# A helical minibinder against a DUF1851 domain-containing protein

## The chemical problem

The target is a DUF1851 domain-containing protein from Actinomycetes. The site considered here mixes two kinds of surface. Acidic side chains are scattered across strands, helices and loops, and between them lie greasy patches of leucine, valine, proline, phenylalanine and alanine. A binder must answer the negative charge without giving up contact with the oily surface, often with neighboring residues on a single helix.

Every structure and every binding outcome described here is computed, not measured.

Target sequence: MFSRLLGSFPRSDVPGPEDAGRPPSGVRAVVGELAGATLADGLYRFHTAASAARADAMVLEAFPGLAGRVACFGFDWLGHQLSLDPTRGADDDPEVLLLDVAFGEVLEVPVPFSRFHDEEAVDHADAALASDFYAEWRETTAQPLAFGECAGYTTPVFLGGEDDVENLEITDLEVYWSLTAQLRQGIS

Starting design, a 68-residue minibinder: MGKKDRKLARKFFLEFQKMDEDELKEYLAELAEEHGVSDKEAEIVIDWYDRDLEEAARVAARAVRRNR

Helix 1 of the binder supplies most of the interface. Arg6 rests against the target's Phe133, and Lys7 and Arg10 both pair with Asp100. Arg10 also pairs with Glu105, as does Lys11. Phe13 meets His124 and Ala127, Leu14 covers Leu107 and Val109, Gln17 reaches Pro110 and Glu120, and Lys18 pairs with Glu108. From helix 4, Glu54 touches His124. This is the first working design; each round below is compared with the working design of its moment.

## Round 1: Lys18Leu

Lys18, on helix 1 of the binder, forms a salt bridge with the target's Glu108 and lies against Pro110. The mutation puts leucine there. Predicted affinity falls steeply, and lysine stays. The model does not place the variant reliably, so no new contacts can be read. A likely reason is charge: leucine could still touch proline but cannot pair with Glu108.

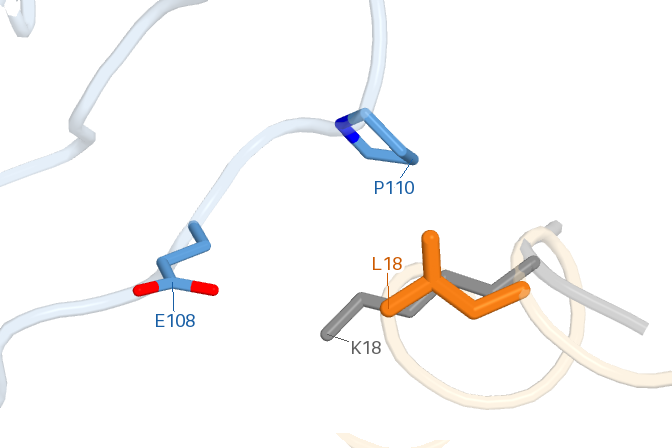
Close-up of Lys18Leu near the target's Glu108 and Pro110, with the old side chain gray, the new one orange and the target residues blue. These views use one predicted model apiece and draw its polar contacts as dashes; only those that persist from model to model count as bonds in the text.

## Round 2: Arg10Leu + Lys11Asp + Leu14Asn + Lys18Arg

Four helix 1 positions change together. Arg10 touches Leu98 and Leu107 and pairs with Asp100 and Glu105; Lys11 also pairs with Glu105; Leu14 covers Leu107 and Val109; Lys18 pairs with Glu108. A steep fall in predicted affinity follows, and none of the four is kept. The modelled complex is too uncertain to show new contacts. Placing an aspartate near Glu105 probably hurts, but the round cannot divide the loss among its mutations.

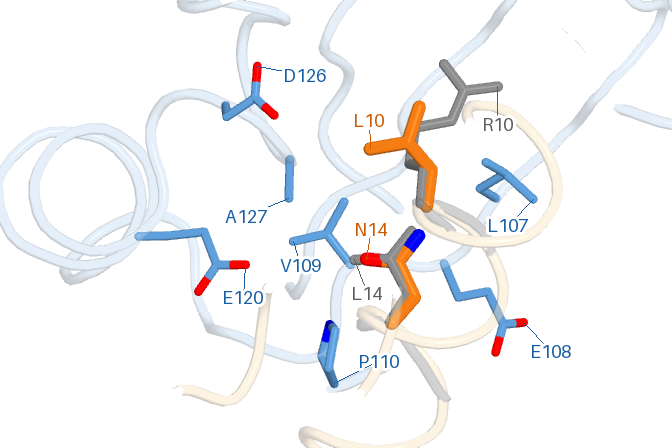
Close-up of Arg10Leu and Leu14Asn laid onto the earlier design's pose, with the target's Leu107, Glu108, Val109, Pro110, Glu120, Asp126 and Ala127.

## Round 3: Arg10Glu

This mutation acts on Arg10 alone, replacing the partner of Asp100 and Glu105 with a glutamate. Predicted affinity falls steeply again, and the working design keeps its arginine. No dependable pose emerges. The probable cause is repulsion, since the new side chain carries the same charge as the two target acids that arginine paired with.

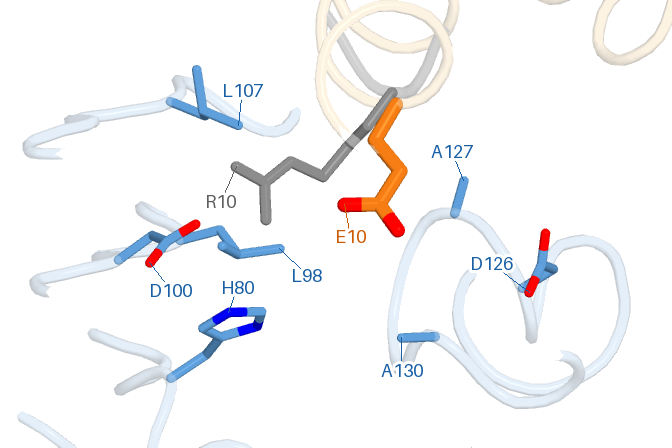
Close-up of Arg10Glu with the target's His80, Leu98, Asp100, Leu107, Asp126, Ala127 and Ala130.

## Round 4: Lys7Ser + Phe13Tyr + Leu14Phe + Arg51Lys

Lys7 hydrogen-bonds to the target's His80, pairs with Asp100 and lies against Phe103. Phe13 meets His124 and Ala127, while Leu14 covers Leu107 and Val109. Arg51, on helix 3, has no steady contact with the target. Together the four mutations lower predicted affinity, plainly but less drastically than in the earlier rounds, and the working design is unchanged. The new contacts are unresolved. Losing the charge at position 7 may contribute, though nothing here isolates it.

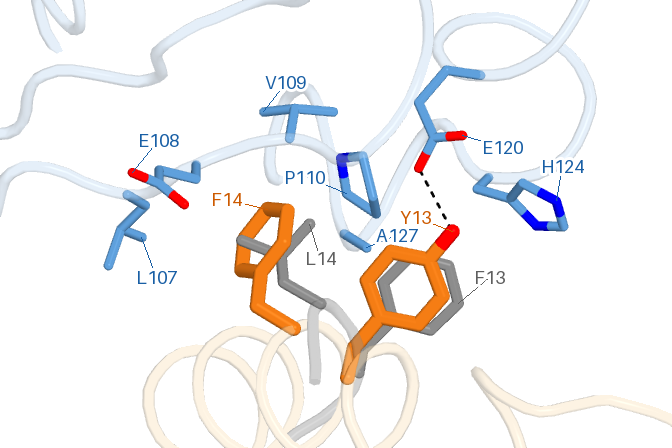
Close-up of Leu14Phe and Phe13Tyr with the target's Leu107, Glu108, Val109, Pro110, Glu120, His124 and Ala127.

## Round 5: Lys4Ser

Lys4 sits in the loop before helix 1 and makes no steady contact with the target. With serine in its place, predicted affinity stays about level, and the working design retains lysine. Serine finds no steady partner either, which fits the lack of effect.

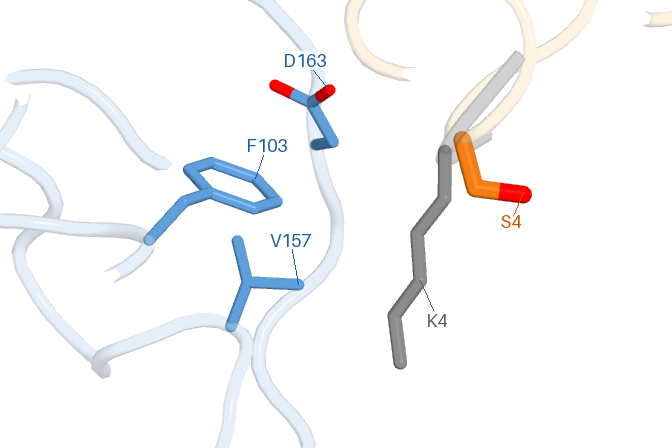
Close-up of Lys4Ser with the nearby target residues Phe103, Val157 and Asp163.

## Round 6: Arg10Pro + Lys11Arg + Phe13Leu + Gln17Thr

Arg10 and Lys11 both engage Glu105 and Leu107, and Arg10 also reaches Leu98 and Asp100. Phe13 meets His124 and Ala127; Gln17 lies on Pro110 and hydrogen-bonds to Glu120. The combined change brings a steep drop in predicted affinity, so all four are dropped. The model offers no trustworthy contacts. Proline is a poor fit inside a helix and is a plausible culprit, but its share remains unproven.

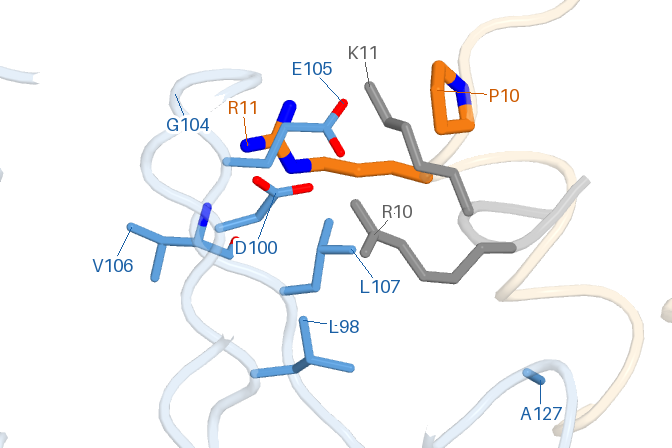
Close-up of Arg10Pro and Lys11Arg laid onto the earlier design's pose, with the target's Leu98, Asp100, Gly104, Glu105, Val106, Leu107 and Ala127.

## Round 7: Arg6Tyr + Lys7Ile + Lys11Arg + Leu14Gln

Arg6 rests on Phe133 and hydrogen-bonds to the backbone of Asp163. Lys7 engages His80, Asp100 and Phe103, Lys11 pairs with Glu105, and Leu14 covers Leu107 and Val109. Predicted affinity is far lower with all four mutations, and the working design stands. The variant's pose is unreliable. Two positive charges are lost beside an acidic surface, and a greasy contact becomes polar; either could matter.

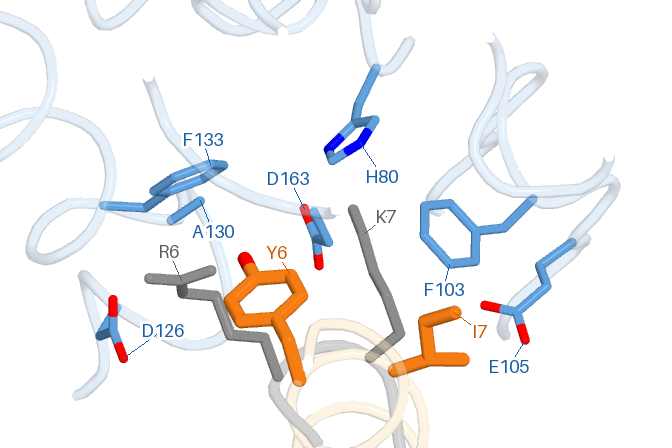
Close-up of Arg6Tyr and Lys7Ile laid onto the earlier design's pose, with the target's His80, Phe103, Glu105, Asp126, Ala130, Phe133 and Asp163.

## Round 8: Lys4Met + Arg10Ala + Leu14Ile + Gln17Asp

Lys4 has no steady target contact. Arg10 pairs with Asp100 and Glu105, Leu14 covers Leu107 and Val109, and Gln17 hydrogen-bonds to Glu120. The set is not carried forward, because predicted affinity falls by a large margin. Its contacts cannot be assigned. One likely contributor is aspartate at position 17, which brings negative charge toward Glu120.

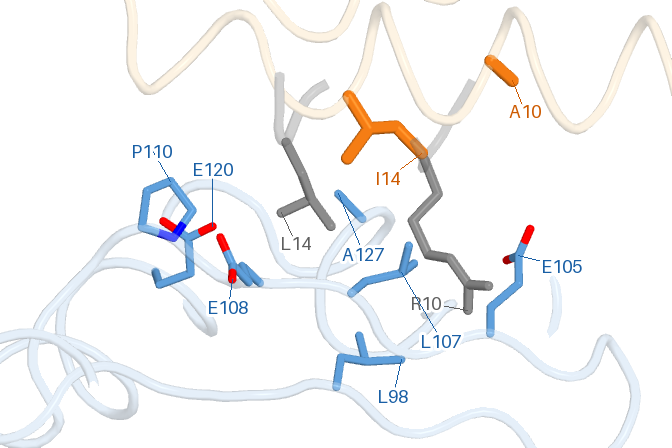
Close-up of Arg10Ala and Leu14Ile laid onto the earlier design's pose, with the target's Leu98, Glu105, Leu107, Glu108, Pro110, Glu120 and Ala127.

## Round 9: Lys3Arg + Lys11Glu + Phe13Ser + Gln17Tyr

Lys3, in the loop before helix 1, pairs with the target's Asp164. Lys11 pairs with Glu105, Phe13 meets His124 and Ala127, and Gln17 touches Pro110 and Glu120. Predicted affinity again falls steeply, leaving the working design as it was. No new contact is resolved. Glutamate facing Glu105 and the loss of an aromatic ring at position 13 are both reasonable suspects, inseparable here.

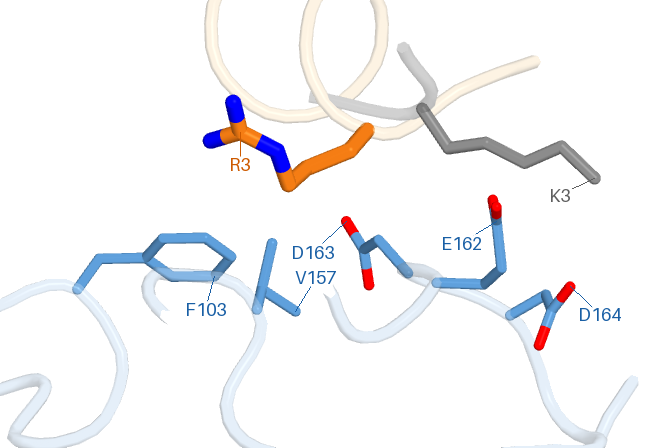
Close-up of Lys3Arg with the target's Phe103, Val157, Glu162, Asp163 and Asp164.

## Round 10: Arg10Lys + Lys11Tyr + Phe13Ile + Lys18Gln

Arg10 and Lys11 both pair with Glu105, Arg10 pairs with Asp100 as well, Phe13 meets His124 and Ala127, and Lys18 pairs with Glu108. The result is a large fall in predicted affinity, and the mutations are set aside. The interface is not confidently modelled. Positions 11 and 18 both lose a positive charge near a target glutamate, which probably costs something.

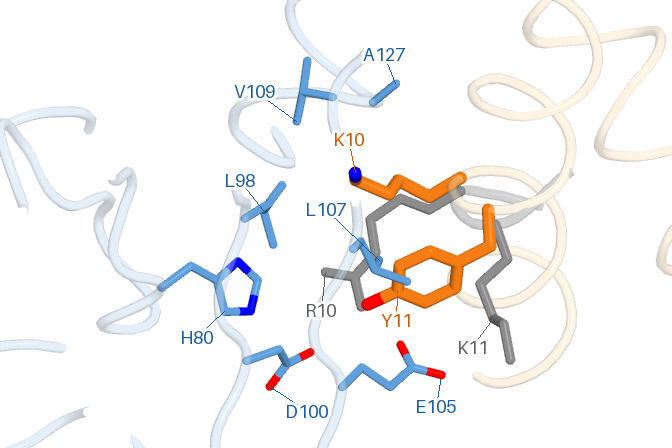
Close-up of Arg10Lys and Lys11Tyr laid onto the earlier design's pose, with the target's His80, Leu98, Asp100, Glu105, Leu107, Val109 and Ala127.

## Round 11: Gln17Asn

Gln17 lies against Pro110 and hydrogen-bonds to Glu120. Asparagine keeps the amide on a shorter side chain. Predicted affinity falls steeply, and glutamine remains. The pose is too uncertain to show what asparagine touches; its shorter reach is the likely problem.

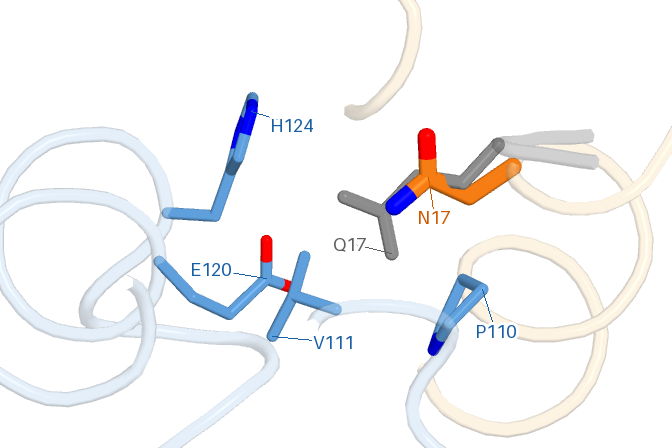
Close-up of Gln17Asn with the target's Pro110, Val111, Glu120 and His124.

## Round 12: Leu14Val

Leu14 covers the target's Leu107 and Val109, and valine is a smaller greasy replacement. Predicted affinity falls, and leucine stays. Val14 keeps Leu107 but loses Val109, consistent with its smaller size. Nearby, Arg10 gives up its salt bridge with Glu105 and hydrogen-bonds to His80, while Lys7 loses its own bond to His80.

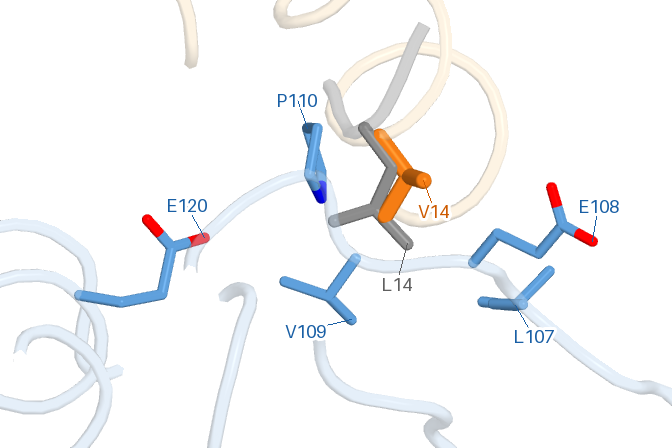
Close-up of Leu14Val with the target's Leu107, Glu108, Val109, Pro110 and Glu120.

## Round 13: Arg10Gln

Arg10 touches Leu98 and Leu107 and pairs with Asp100 and Glu105. Glutamine removes the charge but remains polar. Predicted affinity rises, and Gln10 joins the working design. The new side chain rests on Leu107 and hydrogen-bonds to the backbone of Ala127. Arg6 now hydrogen-bonds to Tyr153, and Glu54 also touches Ala127. The new bonds may offset the lost salt bridges, but the contacts do not fully explain the gain.

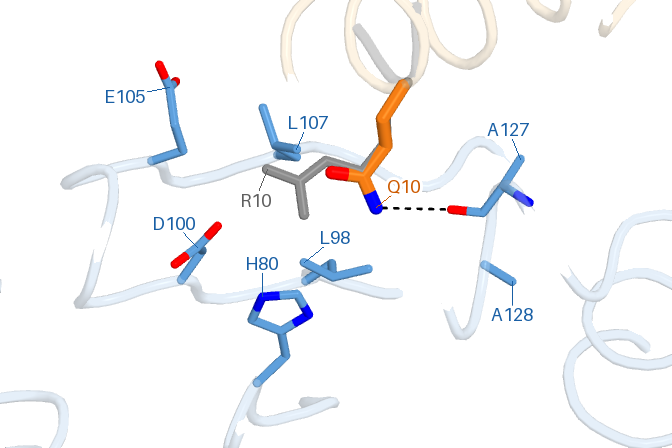
Close-up of Arg10Gln with the target's His80, Leu98, Asp100, Glu105, Leu107, Ala127 and Ala128.

## Round 14: Lys7Ser

In the updated working design, Lys7 pairs with Asp100 and lies against Phe103. Serine replaces it. Predicted affinity falls, so Lys7 is retained. Ser7 still touches Phe103 but no longer engages Asp100, and that lost charge pairing probably accounts for the decline.

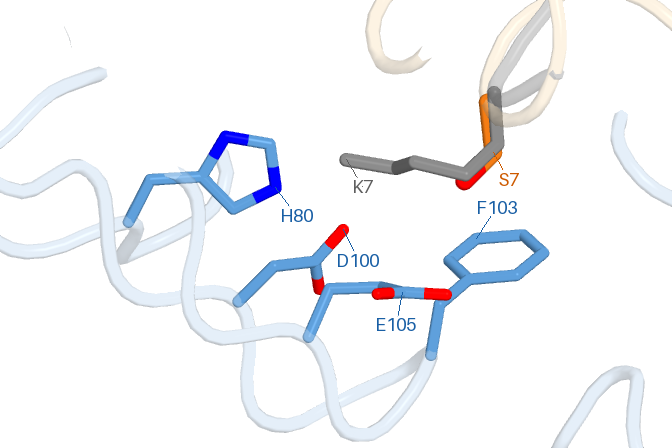
Close-up of Lys7Ser with the target's His80, Asp100, Phe103 and Glu105.

## Round 15: Lys7Leu

The same lysine, with the same Asp100 and Phe103 contacts, now gives way to leucine. Here too predicted affinity falls, and the mutation is not kept. Leu7 touches Phe103 and Glu105, but the salt bridge with Asp100 is gone, as is the one between Lys18 and Glu108. Greasy bulk seems not to make up for lost charge.

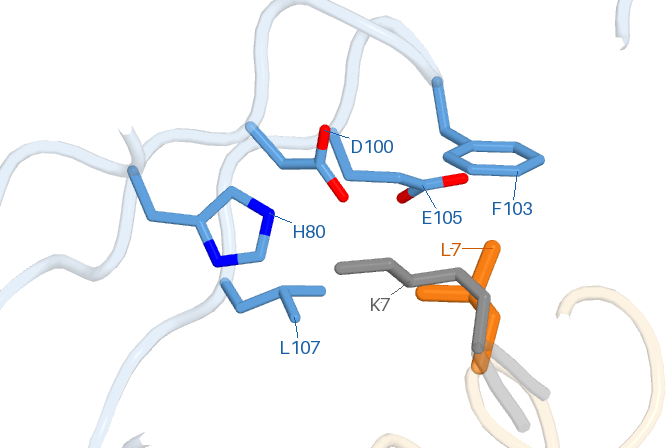
Close-up of Lys7Leu with the target's His80, Asp100, Phe103, Glu105 and Leu107.

## Round 16: Glu54Arg

Glu54, on helix 4, hydrogen-bonds to His124 and touches Ala127, but sits close to Asp126, which has the same charge. Arginine reverses the binder's charge. Predicted affinity is essentially unchanged, and Glu54 stays. Arg54 gains salt bridges with Asp126 and Asp132, yet the His124 contacts disappear and Leu14 loses Val109. These changes may cancel out.

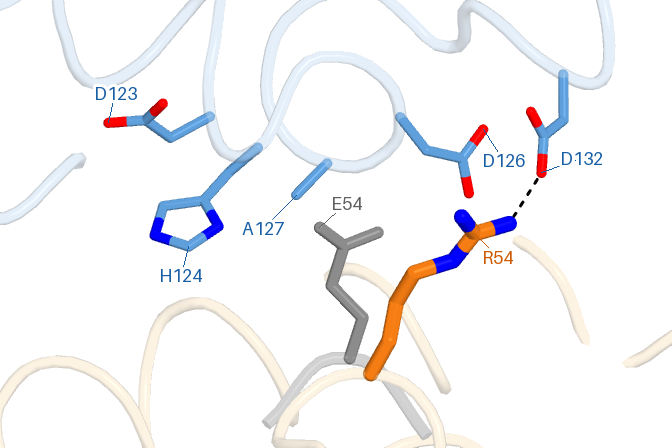
Close-up of Glu54Arg with the target's Asp123, His124, Asp126, Ala127 and Asp132.

## Round 17: Lys7Ser + Phe13Tyr + Leu14Phe + Gln17Lys

Lys7 pairs with Asp100 and touches Phe103; Phe13 meets His124 and Ala127; Leu14 covers Leu107 and Val109; Gln17 lies on Pro110 and hydrogen-bonds to Glu120. With all four replaced, predicted affinity rises, and all four enter the working design. Ser7 keeps only Phe103. Tyr13 adds a hydrogen bond to Glu120, Phe14 extends onto Pro110, and Lys17 pairs with Glu120 while reaching Val111. The added charge pairing and aromatic surface plausibly outweigh the loss at position 7, though the gain belongs to the set.

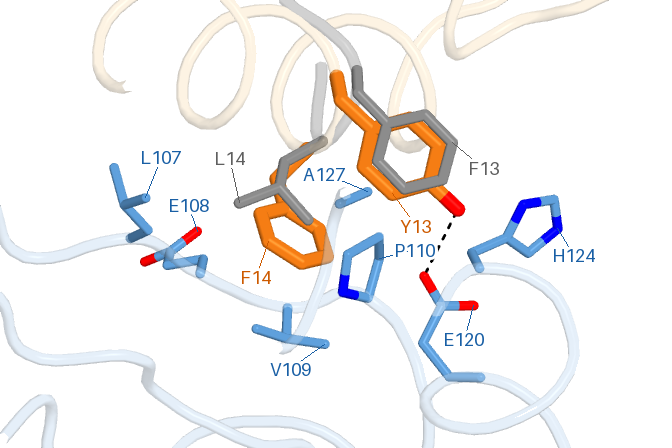
Close-up of Leu14Phe and Phe13Tyr with the target's Leu107, Glu108, Val109, Pro110, Glu120, His124 and Ala127.

## The best design

The best design overall carries Arg10Gln + Lys7Ser + Phe13Tyr + Leu14Phe + Gln17Lys, and its predicted affinity is far above that of the starting design.

Final design: MGKKDRSLAQKFYFEFKKMDEDELKEYLAELAEEHGVSDKEAEIVIDWYDRDLEEAARVAARAVRRNR

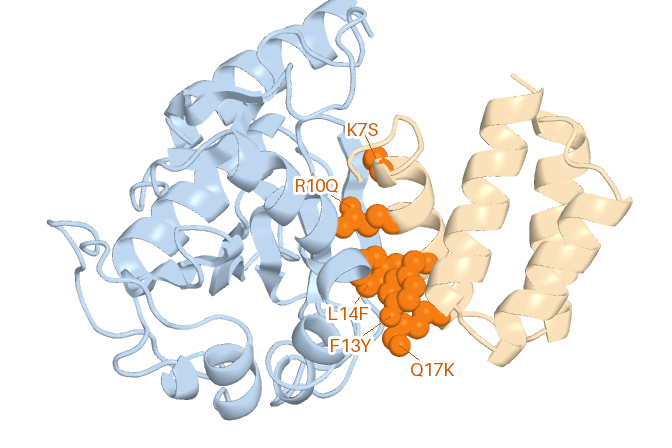
The whole final complex, with the target pale blue, the binder pale orange and the side chains that differ from the start shown as orange spheres.

## What this target wants from a binder

The predictions favor a helix 1 that alternates charge with greasy surface. Position 18 should stay lysine, facing Glu108: leucine alone is costly, and arginine and glutamine appear only in losing sets. Lysine also remains at position 11, beside Glu105, where every replacement was part of a losing set, so the evidence is suggestive. Arg6 is likewise kept, facing Phe133, Tyr153 and Asp163, but was tested only once, in company.

Position 10 favors a neutral, polar glutamine. Glutamate alone is strongly disfavored there, while lysine, leucine, alanine and proline were never tested alone. Position 17 needs reach: asparagine alone fails in the predictions, whereas lysine, which can pair with Glu120, belongs to the winning set.

Position 14 wants a large greasy side chain over Leu107 and Val109, since valine alone is worse. Position 13 appears to suit an aromatic near His124 and Ala127. Tyrosine 13 and phenylalanine 14 appear together in both a losing and a winning set, so their value may depend on their neighbors.

Position 7 carries a caution. Serine and leucine each lower predicted affinity alone, yet serine is in the best design; restoring lysine there is an untested idea. Positions 4 and 54 tolerate the single changes tried. Above all, the predictions advise against placing acidic side chains opposite Asp100, Glu105 or Glu120, and against trimming side chains that span the greasy patches.